User: The target is a eukaryotic helicase ATP-binding domain-containing protein.

Target sequence: MGLGKTIQSIAFLYHLYTFENVKGPFLVIAPLSTLEHWKRTVEEWTNMNCILYYDQNGQPGRRSIQYYEWYHLNITMRGTTVPSELNKFQVLITSYEVFLLDYNDVIVNIPFQFIIVD

Starting binder sequence: MIKRKILKTPDGELFIAEVDEDDDLEIYKLDADGNLTEKLDVDEEKAEIVKALLKKTDAPIILPED

The two are predicted to dock like this:
């Protein structure tokens, strides 16, 4: 029965995104076996950018995600260039285990507007 | 310290989650009048996630149905 609730949850987020000016980012924490389904549903039914924060290689794979897929390009202000800190994604999808491992030093820094716990 | 938070489903049902001083999580459904009704059972792994979120963020938490 995961198919119906996934679509309902994503429709809820997409309504916030399109009609309530809640532009995310949004967090989905779900069982590992469902992560790809969540990602496909976001991609199929919405135009929100979605990143799956999980890698079979563990932390090195997750650090690669952070380096390449996390933030927009650097922002230059008053002659100083800094990381933009604006996330490229509207939806971050991760597993329970990865959330608990990485929340305090990585995920905590993202100002999620809504969090789905599947 | 006791932590409480309103949880929501995508179709608008409300629940209240409470973590007591013994770090035990209980979740109850709220009816239209705000009364606690059915207890929602969650597995141990999901309970750990909900407890962590209640302690660490004020963001609204959505529980998908079924």

Reply: All structures and binding effects discussed here are computed predictions, not measurements.

User: The first trial changes the binder's alanine 52 to serine, in helix 1, where it only grazes the target's Phe99 and Leu100. Is a gain, a loss or no real change in binding predicted?

Reply: No real change, so the starting binder remains the working design. Serine grazes the same residues, and its hydroxyl probably has little to offer these nonpolar side chains.

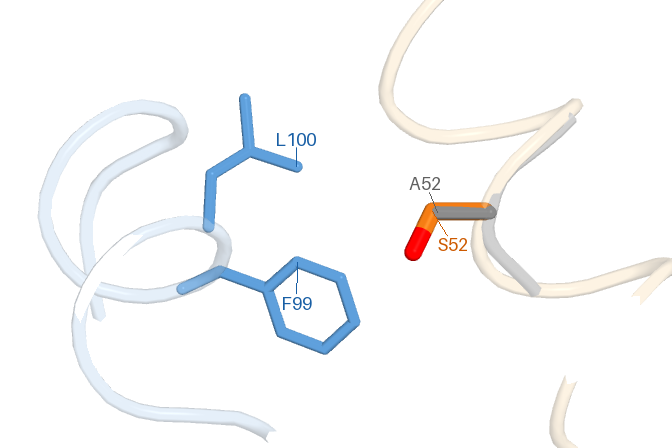
Alanine 52 to serine near the target's Phe99 and Leu100, with the old side chain gray, the new one orange and target residues blue. These views use one predicted model apiece and draw its polar contacts as dashes; a bond that most other predictions lack is treated as absent in the text.

User: Binder Ile49, in that helix, sits against the target's Ile29, Tyr96, Phe99, Leu100 and Val117. Is my colleague right that changing isoleucine 49 to valine weakens predicted binding?

Reply: No, it is predicted to bind more strongly, and this becomes the working design. Valine keeps those contacts, while binder Glu48 now meets target Leu100 and binder Ile61 meets Val117. The smaller, still hydrophobic side chain may let the helix settle closer.

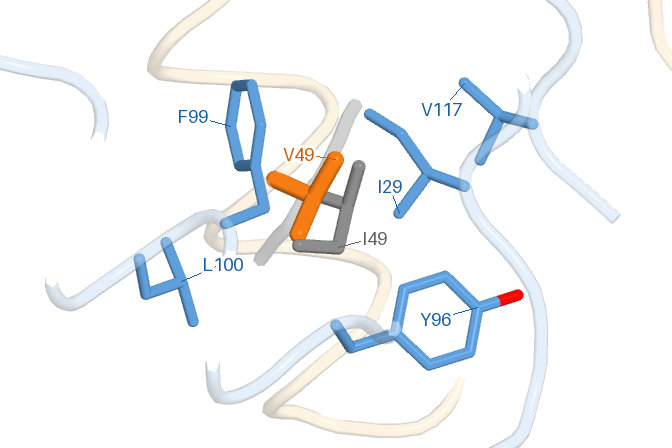
Isoleucine 49 to valine among the target's Ile29, Tyr96, Phe99, Leu100 and Val117.

User: Binder Lys46, also in helix 1, lies against the target's Tyr96, Val117 and Asp118. Does changing lysine 46 to valine improve predicted recognition?

Reply: No, it worsens, so lysine stays. Valine touches only Tyr96. It is probably too short to span this patch, and it removes a positive charge near the acidic Asp118.

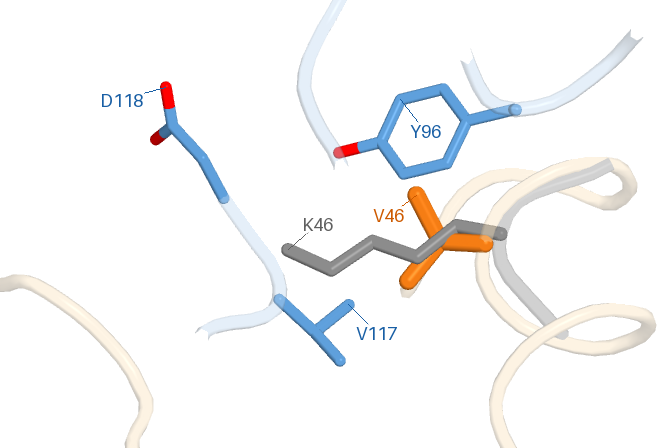
Lysine 46 to valine, with the target's Tyr96, Val117 and Asp118.

User: The next trial combines proline 10 to phenylalanine, glutamate 45 to phenylalanine, lysine 46 to leucine and proline 60 to serine. Pro10, in a loop, touches target Gln8 and Ser9; Glu45 touches Tyr96; Lys46 has the contacts just described. Pro60, in strand 5, rests on target Phe114 and shares a backbone hydrogen bond with Ile115. Does the modelled fit improve?

Reply: No, predicted binding is far worse, and the working design stands. The binder cannot be placed reliably, so contacts offer no explanation. Losing Lys46 may contribute again, but no single substitution can be blamed.

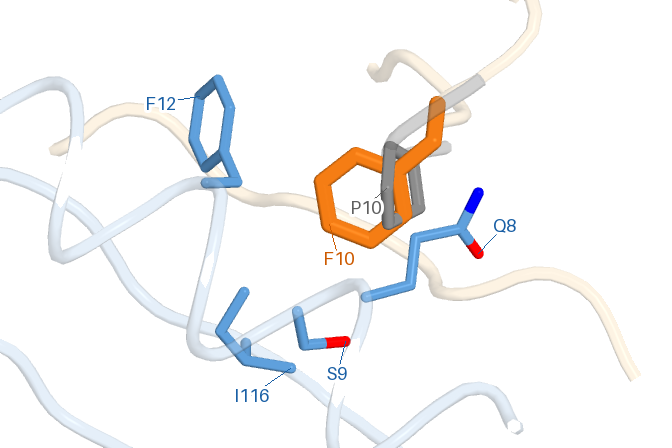
Proline 10 to phenylalanine, with the target's Gln8, Ser9, Phe12 and Ile116.

User: Consider glutamate 45 to arginine, lysine 56 to glutamate, proline 64 to asparagine and aspartate 66 to alanine together. Glu45 touches target Tyr96, and Lys56, in helix 1, leans on Tyr103 and hydrogen-bonds to Asn104. Pro64, in strand 5, nestles against target Lys5, Trp38, Ile116 and Asp118, while the terminal Asp66 brushes Lys5. Is this a predicted improvement?

Reply: No, a step backward, and it is dropped. Arg45 keeps Tyr96 and Glu56 keeps Tyr103, but the Asn104 bond disappears. Asn64 hydrogen-bonds to target Ser9, Asp118 and the Val117 backbone, yet leaves Lys5, Trp38 and Ile116. Ala66 has no lasting contact. The new bonds may not repay the lost packing, though the causes cannot be separated.

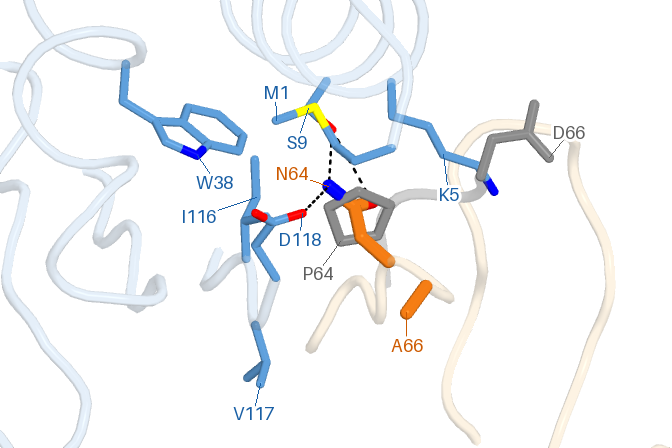
Proline 64 to asparagine and aspartate 66 to alanine, near the target's Lys5, Ser9, Trp38, Ile116, Val117 and Asp118.

User: Say we combine valine 49 to threonine, leucine 53 to valine, isoleucine 62 to leucine and proline 64 to aspartate. Val49 and Pro64 sit as described, and Leu53, in helix 1, contacts target Phe99 and Ile115. Ile62, in strand 5, contacts target Phe12, Phe114 and Ile116, with backbone hydrogen bonds to Ile115 and Val117. Predicted gain, loss or no real change?

Reply: A large loss, so none is kept. No dependable binding arrangement emerges. Putting a hydroxyl and a charge into largely hydrophobic sites while reshaping others plausibly disrupts the interface, but individual effects are unknown.

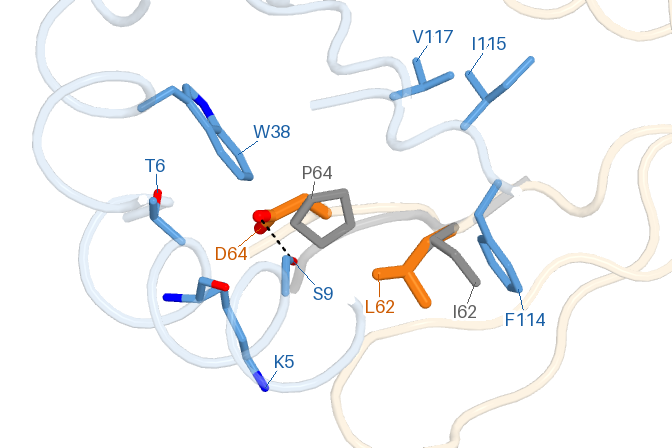
Proline 64 to aspartate and isoleucine 62 to leucine, near the target's Lys5, Trp38, Phe114, Ile115 and Val117.

User: My colleague expects aspartate 66 to alanine alone to weaken binding, since binder Asp66 brushes target Lys5. Do the predictions agree?

Reply: No, predicted binding is comparable, and the working design is unchanged. Alanine makes no persistent contact, suggesting that the aspartate contributes little and that this substitution did not drive the earlier combination's loss.

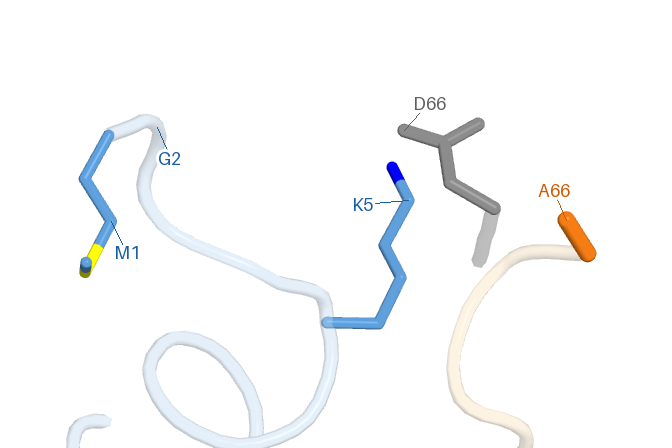
Aspartate 66 to alanine, with the target's Met1, Gly2 and Lys5.

User: Does changing aspartate 66 to asparagine, at that same glancing contact with target Lys5, improve predicted recognition?

Reply: No, it is essentially unaffected, and aspartate stays. Asparagine still skims Lys5, so the negative charge seems dispensable.

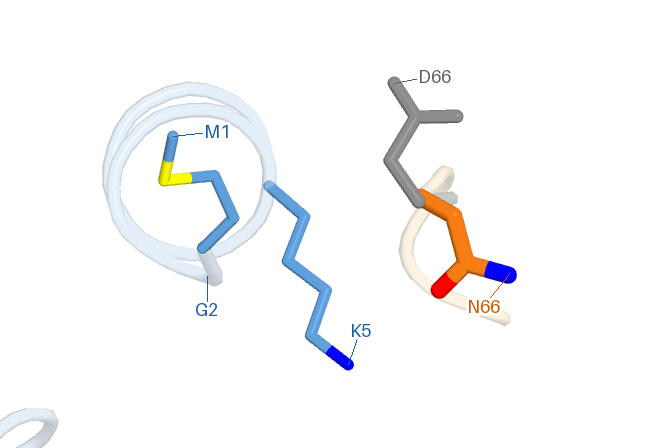
Aspartate 66 to asparagine, with the target's Met1, Gly2 and Lys5.

User: Binder Ile62 lies on the target's Phe12, Phe114 and Ile116. Does isoleucine 62 to leucine alone improve modelled complementarity?

Reply: No, predicted binding worsens, so isoleucine is retained. Leucine preserves the packing partners and backbone bonds and even reaches target Ser9, so contacts do not explain the loss. Isoleucine branches next to the backbone, which generally favors strands and may matter here.

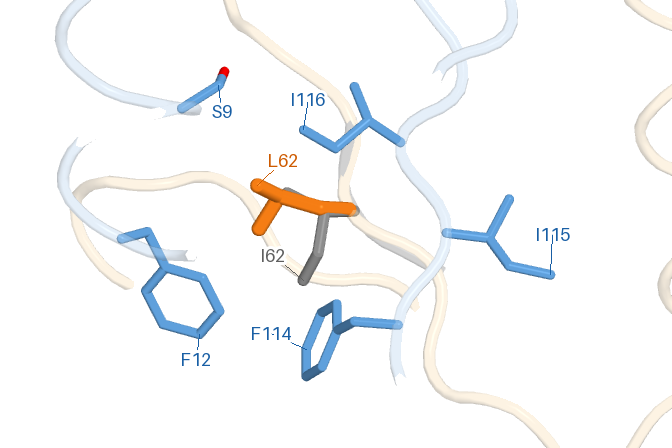
Isoleucine 62 to leucine, with the target's Ser9, Phe12, Phe114, Ile115 and Ile116.

User: In the working design, binder Ala52 touches target Tyr103. Is alanine 52 to isoleucine a predicted improvement?

Reply: Yes, and it joins the working design. Isoleucine presses against both Phe99 and Tyr103 of the target. It probably covers aromatic surface that alanine and serine are too small to bury.

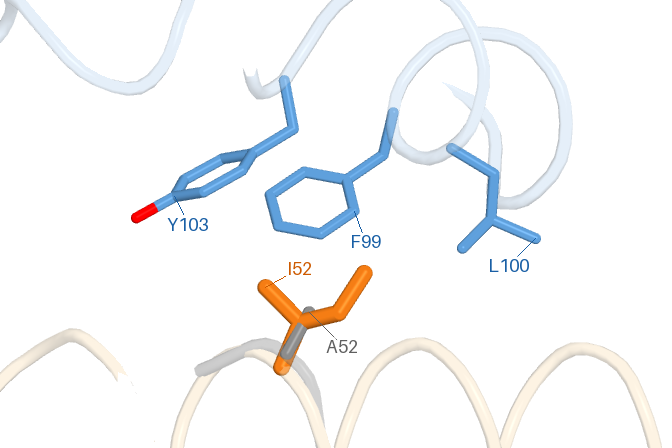
Alanine 52 to isoleucine, with the target's Phe99, Leu100 and Tyr103.

User: Binder Asp66 now rests against target Lys5. Say we change aspartate 66 to glutamate. Predicted gain, loss or no real change?

Reply: No real change, and it is not adopted. Glutamate keeps the contact and forms a salt bridge with Lys5. At a chain end, mobility and competition from water may leave such a bridge worth little.

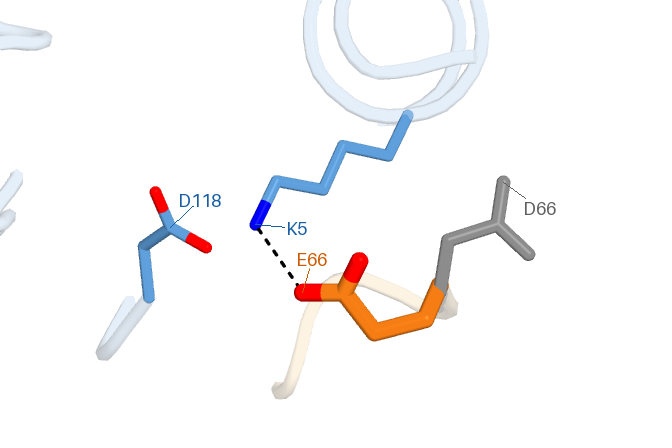
Aspartate 66 to glutamate, with the target's Lys5 and Asp118.

User: Binder Pro64 contacts target Lys5, Trp38, Ile116 and Asp118, and Glu65, in the tail, grazes Lys5 and Gln8. Is my colleague right that proline 64 to alanine with glutamate 65 to methionine lowers predicted affinity?

Reply: No, it is comparable, and the working design stands. Ala64 keeps Trp38 and Asp118 and adds a backbone hydrogen bond with target Val117, while Met65 only skims Lys5. Alanine has the backbone NH that proline lacks, and that bond may offset the reduced packing.

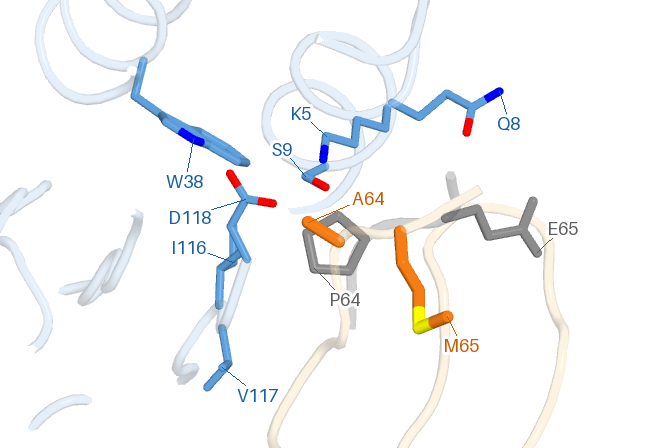
Proline 64 to alanine and glutamate 65 to methionine, near the target's Lys5, Gln8, Trp38, Ile116, Val117 and Asp118.

User: Binder Glu45 touches target Tyr96, and Ala59, in the loop before strand 5, touches Ile115. Does glutamate 45 to arginine with alanine 59 to leucine improve predicted recognition?

Reply: No, it worsens, and both are discarded. Arg45 still meets Tyr96, Leu59 extends to target Phe112 and Gln113, and binder Lys46 picks up Asp118. These added contacts do not explain the decline. Arg45 has appeared in another losing combination, but never alone, so it is only a suspect.

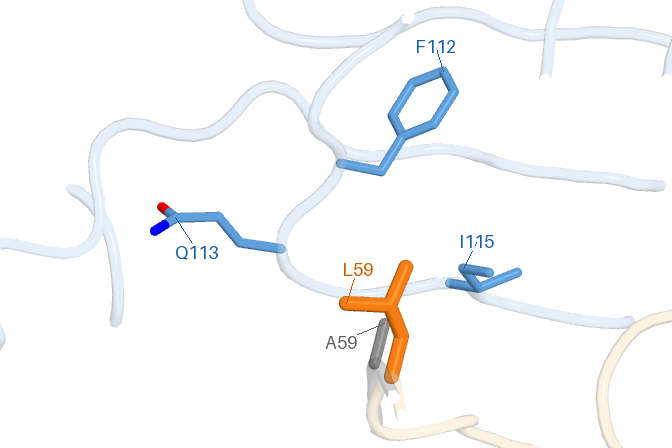
Alanine 59 to leucine, with the target's Phe112, Gln113 and Ile115.

User: Binder Val50, in helix 1, scarcely reaches target Val117, and Pro60 rests on Phe114 while bonding to the Ile115 backbone. Does valine 50 to leucine with proline 60 to asparagine improve the modelled fit?

Reply: Yes, predicted binding improves, and both enter the working design. Leu50 packs against Val117, and Asn60 keeps proline's contacts while adding a backbone hydrogen bond to target Gln113. Binder Lys46 gains Asp118, and Ile61 loses Val117. Longer hydrophobic reach and extended strand pairing could each help; neither is tested alone.

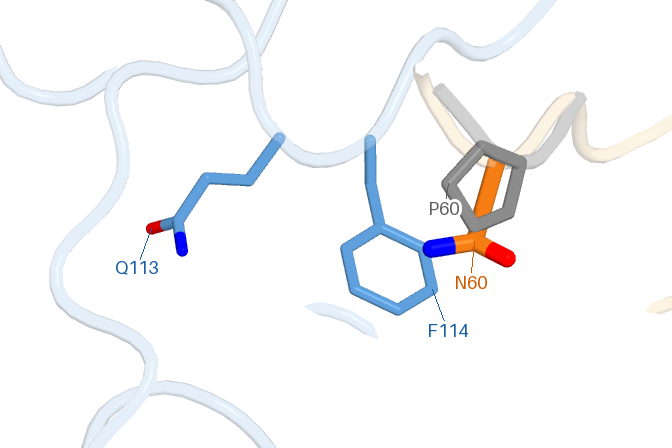
Proline 60 to asparagine, with the target's Gln113 and Phe114.

User: Binder Pro64 still sits among target Lys5, Trp38, Ile116 and Asp118. Is proline 64 to isoleucine a predicted improvement?

Reply: No, it is roughly equal, so proline stays. Isoleucine keeps those partners and adds the backbone bond to Val117. However, binder Pro10 loses target Ser9 and Lys46 loses Asp118, which may cancel any benefit.

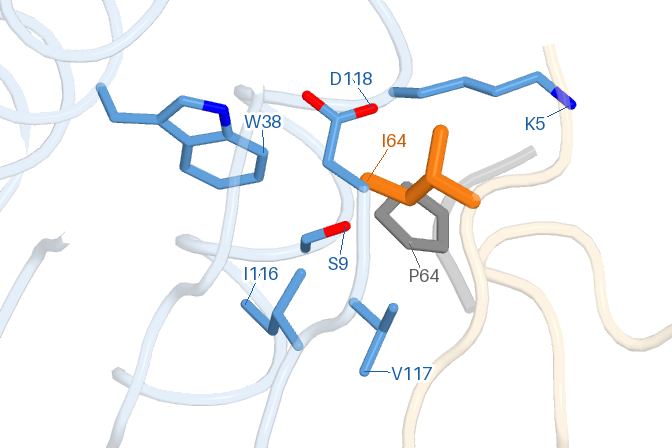
Proline 64 to isoleucine, near the target's Lys5, Trp38, Ile116, Val117 and Asp118.

User: Say we change threonine 57 to serine, in a binder loop that just brushes target Ile115. Predicted gain, loss or no real change?

Reply: No real change, and threonine remains. Serine makes the same marginal contact, so the missing methyl group probably does little at the interface.

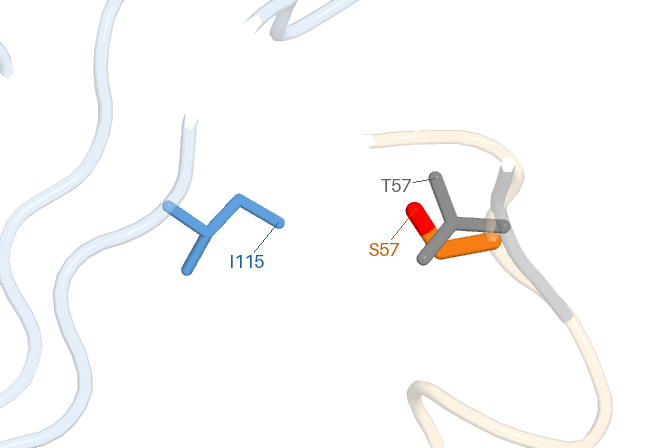
Threonine 57 to serine beside the target's Ile115.

User: Take leucine 14 to arginine, proline 64 to isoleucine, glutamate 65 to valine and aspartate 66 to asparagine together. Leu14, in strand 2, has no lasting target contact, and Pro64 sits as before. Glu65 grazes target Lys5, and Asp66 now forms a salt bridge with it. My colleague expects weaker binding. Is that the prediction?

Reply: No, predicted binding is stronger, and all are carried forward. Ile64 behaves as it does alone, with the same losses elsewhere, and binder Leu63 now contacts target Val117. Val65 skims Lys5, while Arg14 and Asn66 have no persistent contacts. Ile64 and Asn66 were each neutral separately, and the contacts do not clearly explain the gain.

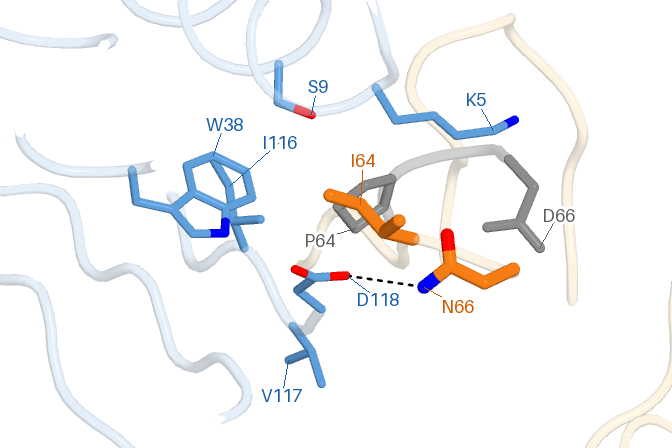
Proline 64 to isoleucine and aspartate 66 to asparagine, near the target's Lys5, Trp38, Ile116, Val117 and Asp118.

User: Which design is best overall?

Reply: That latest working design, which is predicted to bind far better than the start, with a confidently modelled interface. It carries Arg14, Val49, Leu50, Ile52, Asn60, Ile64, Val65 and Asn66.

Its sequence is: MIKRKILKTPDGERFIAEVDEDDDLEIYKLDADGNLTEKLDVDEEKAEVLKILLKKTDANIILIVN

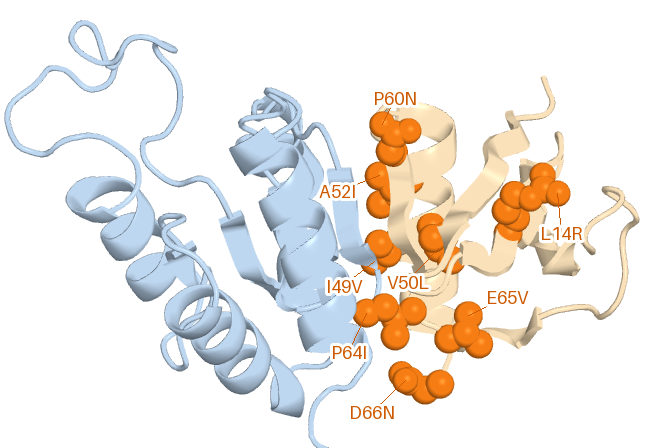
The whole final complex, with the target pale blue, the binder pale orange and side chains that differ from the start as orange spheres.

User: What does this target want from a binder?

Reply: The predictions favor a hydrophobic helix face beside a strand that pairs with the target's backbone. On the binder's helix, compact Val49 suits the patch around target Ile29, Tyr96, Phe99 and Leu100, and larger Ile52 covers Phe99 and Tyr103. Leu50 and Leu53 pack against target Val117 and Ile115, while long, positive Lys46 reaches Tyr96 and Val117.

On the binder's strand, positions 60, 62 and 64 form backbone bonds with target Gln113, Ile115 and Val117. Position 62 favors isoleucine, while 64 accepts proline, alanine or isoleucine beside target Trp38. Position 66 is tolerant, and a salt bridge there brings no evident benefit.

The predictions argue against valine at 46 and leucine at 62. Arginine at 45 and polar side chains at 49 or 64 also warrant caution, although they appear only in combinations.